Editing a minibinder against a STAS/SEC14 domain-containing protein

The target is a STAS/SEC14 domain-containing protein from Gammaproteobacteria.

Target sequence: MDTPTINHTTIGSFEIKINRDRHFAHIIFEGEINIVEINNAYMALMDHSLFKHNMNVCNDYSNALLMVSVPELQEHASVVAQYAKQRGNTYKLAMVSNETFSSAFLGMYKVRISETNVDTEVFGSTKSALRWLER

Starting binder sequence: MSEEMEAELRELAIAVAKKMKKKARDIENMTPAEVLMYLLEPFASDDFSPDPEMSELGDIFAEIAKKHGYPPEFFKFFFRRR

None of these binders has been made or tested; all structures and binding effects are predictions.

Step 1. The binder's loop residue Phe78 packs against the target's Phe105. What does F78N do? Result: Predicted affinity is far lower, and no reliable bound structure emerges. Small, polar asparagine probably cannot replace the aromatic contact in this design.

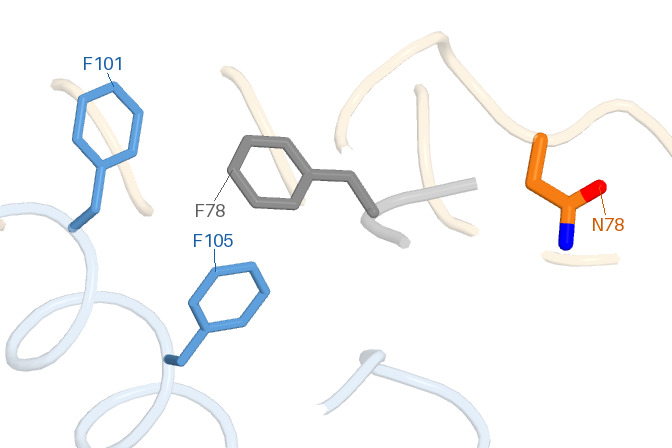
F78N, overlaid on the earlier pose near Phe101 and Phe105, with the old side chain gray, the new one orange and target residues blue. Here and below, any dashes link polar atoms that lie close in one sampled model; the description keeps to bonds found in a majority of the models.

Step 2. Leu40, in the binder's third helix, rests on the target's Met108. How does L40E fare? Result: The variant is predicted to bind much worse, with no dependable placement on the target. Burying a charge against a nonpolar side chain is likely costly.

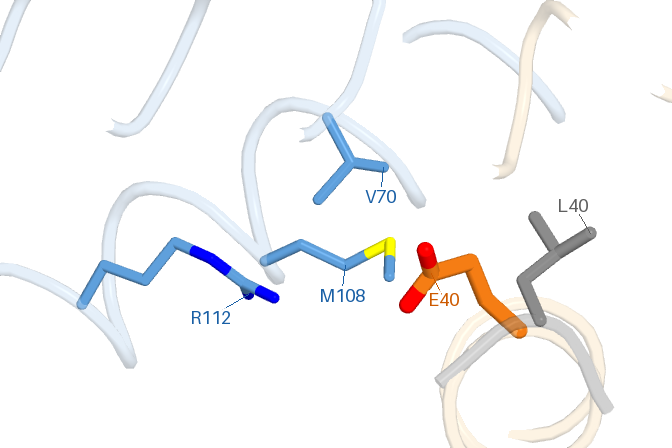
L40E, overlaid on the earlier pose, with the target's Val70, Met108 and Arg112.

Step 3. In a binder loop, Phe74 lies against the target's Phe101. What follows from F74R? Result: The edit is predicted to impair binding severely, leaving the pose uncertain. In this arrangement, the ring may supply packing that a charged, flexible side chain cannot.

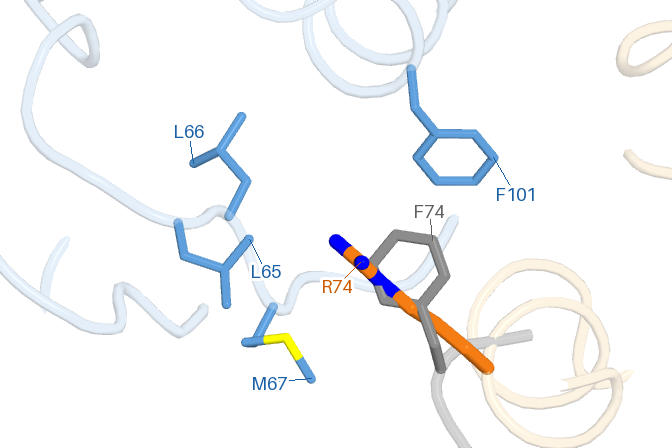
F74R with the target's Leu65, Leu66, Met67 and Phe101.

Step 4. The binder's Phe77 packs on the target's Met67, while Arg80 in the same loop grazes the target's Ser69 and Pro71. What happens with F77Y and R80N together? Result: Predicted affinity is much lower, and the complex cannot be modelled with confidence. The added hydroxyl may suit Met67 poorly, but the two effects cannot be separated.

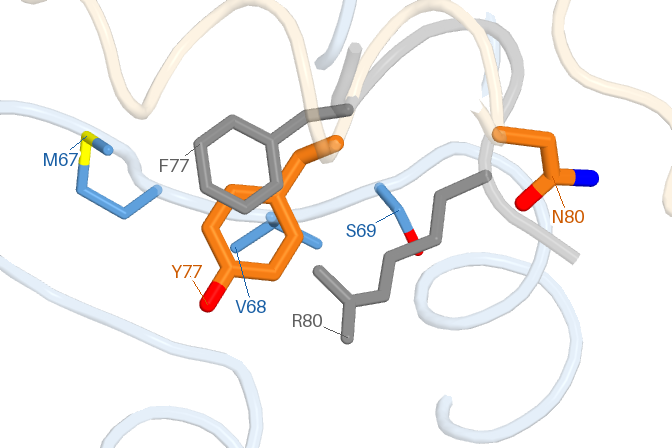
F77Y and R80N with the target's Met67, Val68 and Ser69.

Step 5. Back at the binder's Leu40, which contacts the target's Met108, what does the larger ring of L40W bring? Result: This design is predicted to bind far worse and finds no convincing pose. Tryptophan is hydrophobic, but probably too bulky here.

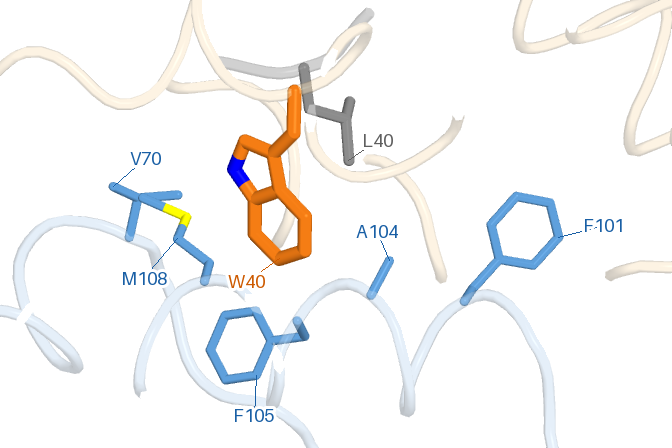
L40W with the target's Val70, Phe101, Ala104, Phe105 and Met108.

Step 6. Phe61, in the binder's fourth helix, has no steady contact with the target. Does F61M matter? Result: Predicted affinity drops sharply, and the binder's placement becomes unreliable. Contacts do not explain this; the ring may support the binder's own fold.

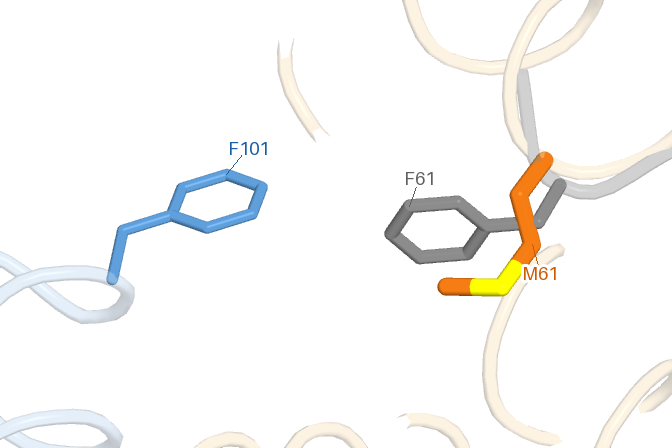
F61M, overlaid on the earlier pose, near the target's Phe101.

Step 7. Met5, in the binder's first helix, touches the target's Phe101. The binder's terminal Arg82 packs on the target's Glu72 and forms salt bridges with it and Glu75. What comes of M5V with R82H? Result: The pair is predicted to impair binding greatly, with no trustworthy pose. Valine's shorter reach, histidine's usual lack of charge, or both could be responsible.

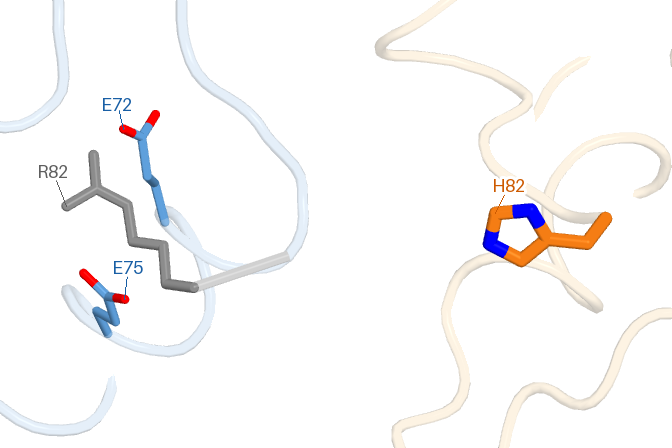
R82H, overlaid on the earlier pose, with the target's Glu72 and Glu75.

Step 8. The binder's Arg80 only brushes the target's Ser69 and Pro71. What if R80A trims it back? Result: Predicted affinity is about the same, and the edit is not kept. Ala80 still grazes Pro71, while the binder's Met1 and Ala33 lose touch with the target's Phe101 and Ala104, respectively. The arginine seems to contribute little.

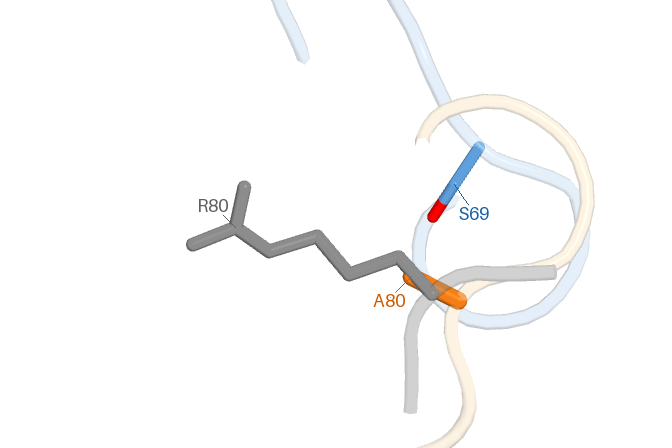
R80A beside the target's Ser69.

Step 9. Met37, in the binder's third helix, lies across the target's Ala104, Gly107 and Met108. How does M37F compare? Result: It is predicted to bind much worse, and no clear docking arrangement emerges. A rigid ring may fit this surface less well than flexible methionine.

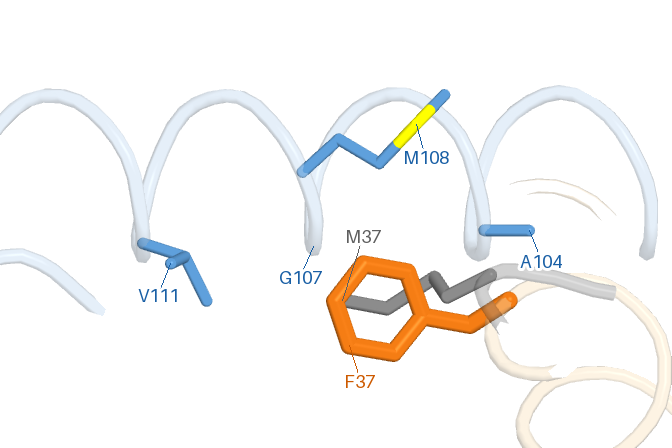
M37F with the target's Ala104, Gly107, Met108 and Val111.

Step 10. The binder's Met1 contacts the target's Thr100 and Phe101, and Ala33, in its third helix, contacts the target's Ser103 and Ala104. What do M1H and A33N do together? Result: Predicted affinity is far lower, with the pose left unresolved. Both edits add polarity at packing sites, so either could be the cause.

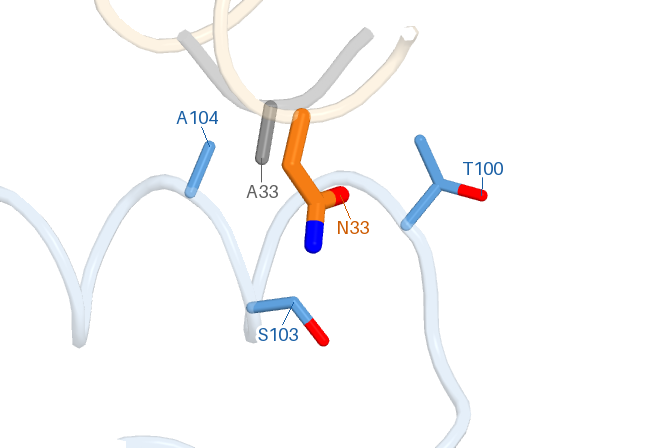
A33N with the target's Thr100, Ser103 and Ala104.

Step 11. What does L40V, a smaller hydrophobic side chain, do where the binder's Leu40 meets the target's Met108? Result: It is predicted to impair binding heavily, and yields no reliable complex. Valine has less reach and is less suited to helices. Together with glutamate and tryptophan, it suggests that this site needs leucine's shape as well as its nonpolar character.

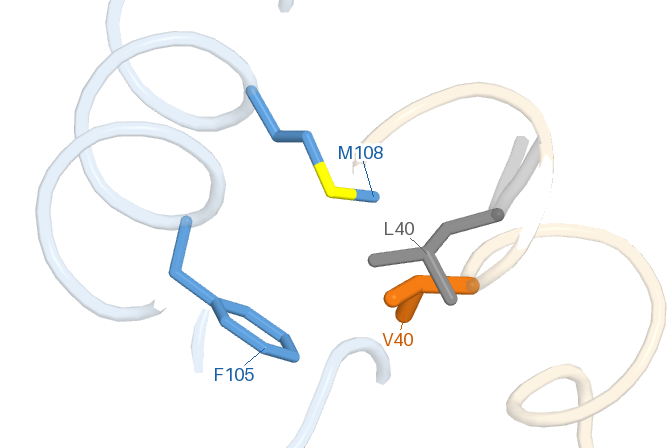
L40V with the target's Phe105 and Met108.

Step 12. The binder's Ala33 sits against the target's Ser103 and Ala104. What is the effect of A33L on its own? Result: Predicted affinity is higher, and this becomes the best design so far. Leu33 touches the same residues, probably filling the space more fully, and the pose shifts. The binder's Leu40 now also reaches the target's Phe101 and Phe105, and its Ala44 trades packing on the target's Val70 for a backbone hydrogen bond with it. The binder's Met1 leaves Phe101.

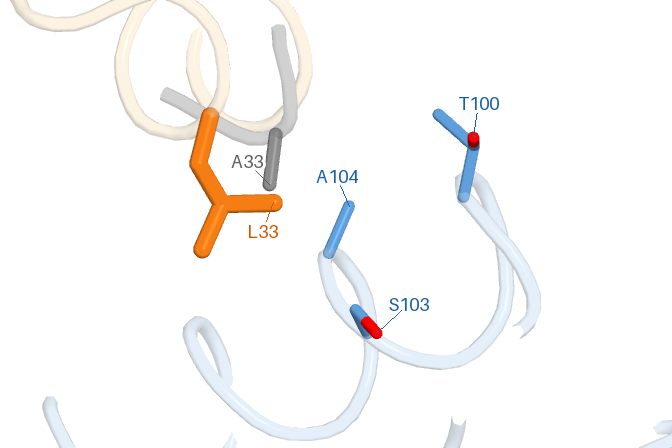
A33L with the target's Thr100, Ser103 and Ala104.

Step 13. With Leu33 in place, the binder's loop residue Tyr70 hydrogen-bonds to the target's Thr100 and packs on Thr100 and Phe101. The binder's Phe78 touches the target's Phe101 and Phe105. How do Y70H and F78L fare? Result: The variant is predicted to bind worse than the best design so far. His70 stays on Phe101 but hydrogen-bonds to the target's Glu99 instead, and Leu78 makes no steady contact. The binder's Ala44 reverts from hydrogen bonding to packing on the target's Val70. Any of these losses could contribute.

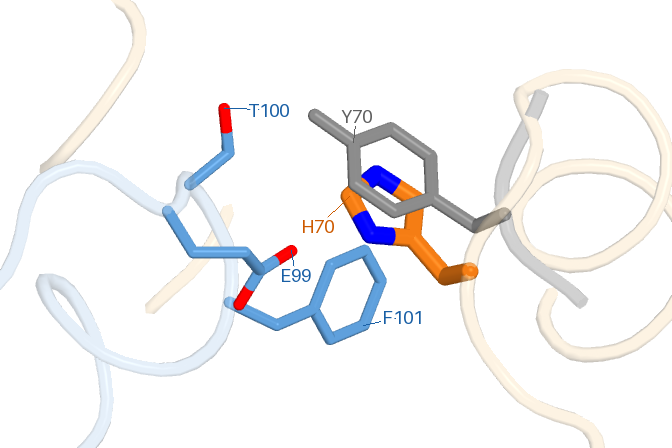
Y70H with the target's Glu99, Thr100 and Phe101.

Step 14. In the Leu33 design, the binder's Phe74 has no steady target contact. What does F74R do in this setting? Result: It is predicted to improve binding and is carried forward. Arg74 packs on the target's Leu65, Met67 and Glu99, forming a salt bridge with Glu99. The pose shifts again: the binder's Phe75 gains the target's Phe105, and its Lys76 pairs with the target's Glu72. The binder's Phe77 leaves Met67 and Val68, and its Phe78 leaves Phe105. Unlike in step 3, the replaced ring has no steady contact to lose, which may explain the reversal.

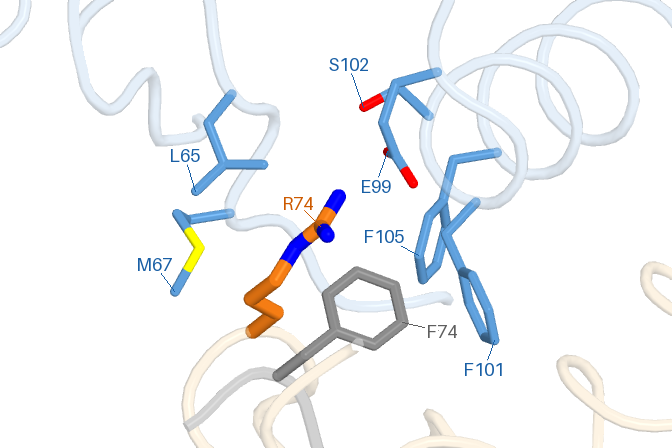
F74R with the target's Leu65, Met67, Glu99, Phe101, Ser102 and Phe105.

Step 15. Neither Tyr38, in the binder's third helix, nor its Phe78 now touches the target steadily. What happens with Y38F and F78N? Result: Predicted affinity is higher, and both edits join the best design so far. Neither new residue makes a steady contact, though the binder's Lys76 gains packing on the target's Val68. The contacts do little to explain the gain, and neither edit can be credited alone. Asparagine is probably tolerated now, unlike in step 1, because Phe78 has already left the interface.

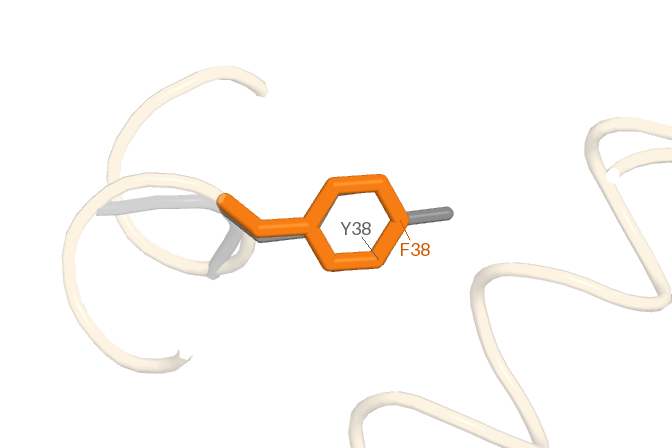
Y38F, with no target residue close enough to be drawn.

Step 16. Ala62, in the binder's fourth helix, makes no steady target contact, while its loop residue Phe75 packs on the target's Phe101 and Phe105. What comes of A62L with F75V? Result: The pair is predicted to impair binding. Val75 still touches both rings, and Leu62 has no steady contact. Valine may cover the rings less fully, although leucine could also disturb the binder's fold.

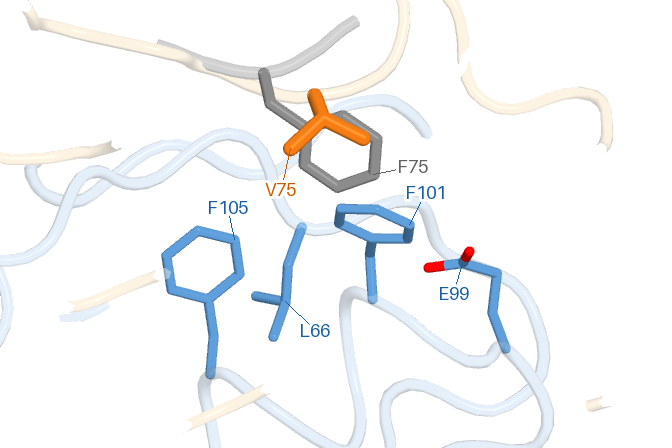
F75V with the target's Leu66, Glu99, Phe101 and Phe105.

Step 17. The binder's Phe75 lies on the target's Phe101 and Phe105, and its Arg80 has no steady contact. How does F75V fare when paired with R80N? Result: This variant is predicted to bind worse than the best design so far. Neither Val75 nor Asn80 contacts the target steadily. F75V is common to this step and the previous one, making it the likelier cause, though it is never tried alone.

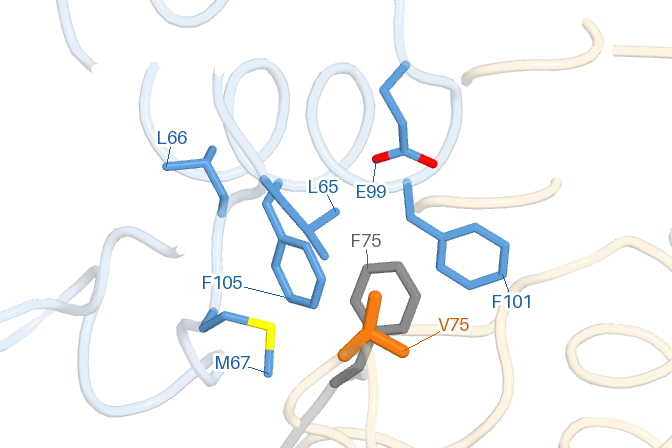
F75V with the target's Leu65, Leu66, Met67, Glu99, Phe101 and Phe105.

The best design overall comes from step 15 and carries A33L, Y38F, F74R and F78N. It is predicted to bind far better than the starting design, with a confidently modelled interface.

Final binder sequence: MSEEMEAELRELAIAVAKKMKKKARDIENMTPLEVLMFLLEPFASDDFSPDPEMSELGDIFAEIAKKHGYPPERFKFNFRRR

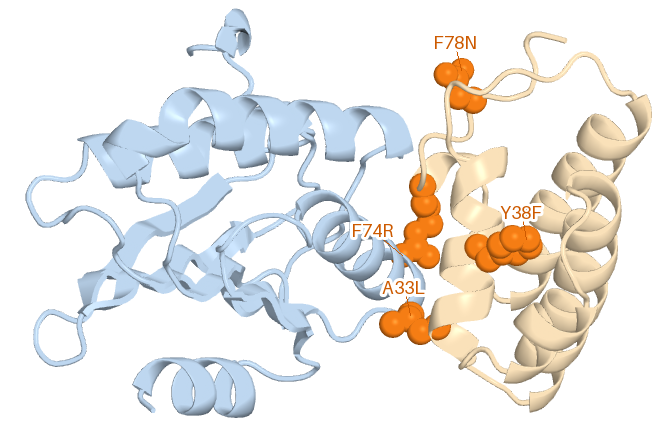
The final complex, with the target pale blue, the binder pale orange and side chains that differ from the start as orange spheres.

The predictions favor a binder that covers the target's helical patch of Phe101, Ala104, Phe105 and Met108 with well-fitted nonpolar side chains. The binder's third helix supplies Leu33, Leu36, Met37 and Leu40, with leucine preferred over alanine at 33 and over every alternative tried at 40. The binder's Met5, Phe61, Tyr70 and Phe75 gather around Phe101, and a large ring appears preferable at 75.

Around this patch, the modelled binder makes polar links: Glu41 to the target's Arg112, Lys76 to its Glu72, Tyr70 to its Thr100, and the Ala44 backbone to its Val70. Arginine is favored at binder position 74 once Leu33 is present, although in the final model it packs on the target's Leu65 without a steady salt bridge.

The predictions argue against charge, extra bulk or a shorter side chain at binder position 40, a phenylalanine at 37, and methionine at 61. They also discourage replacing the binder's aromatic rings while these rest on the target's Phe101 or Phe105, so positions 74 and 78 should be judged afresh whenever the pose shifts.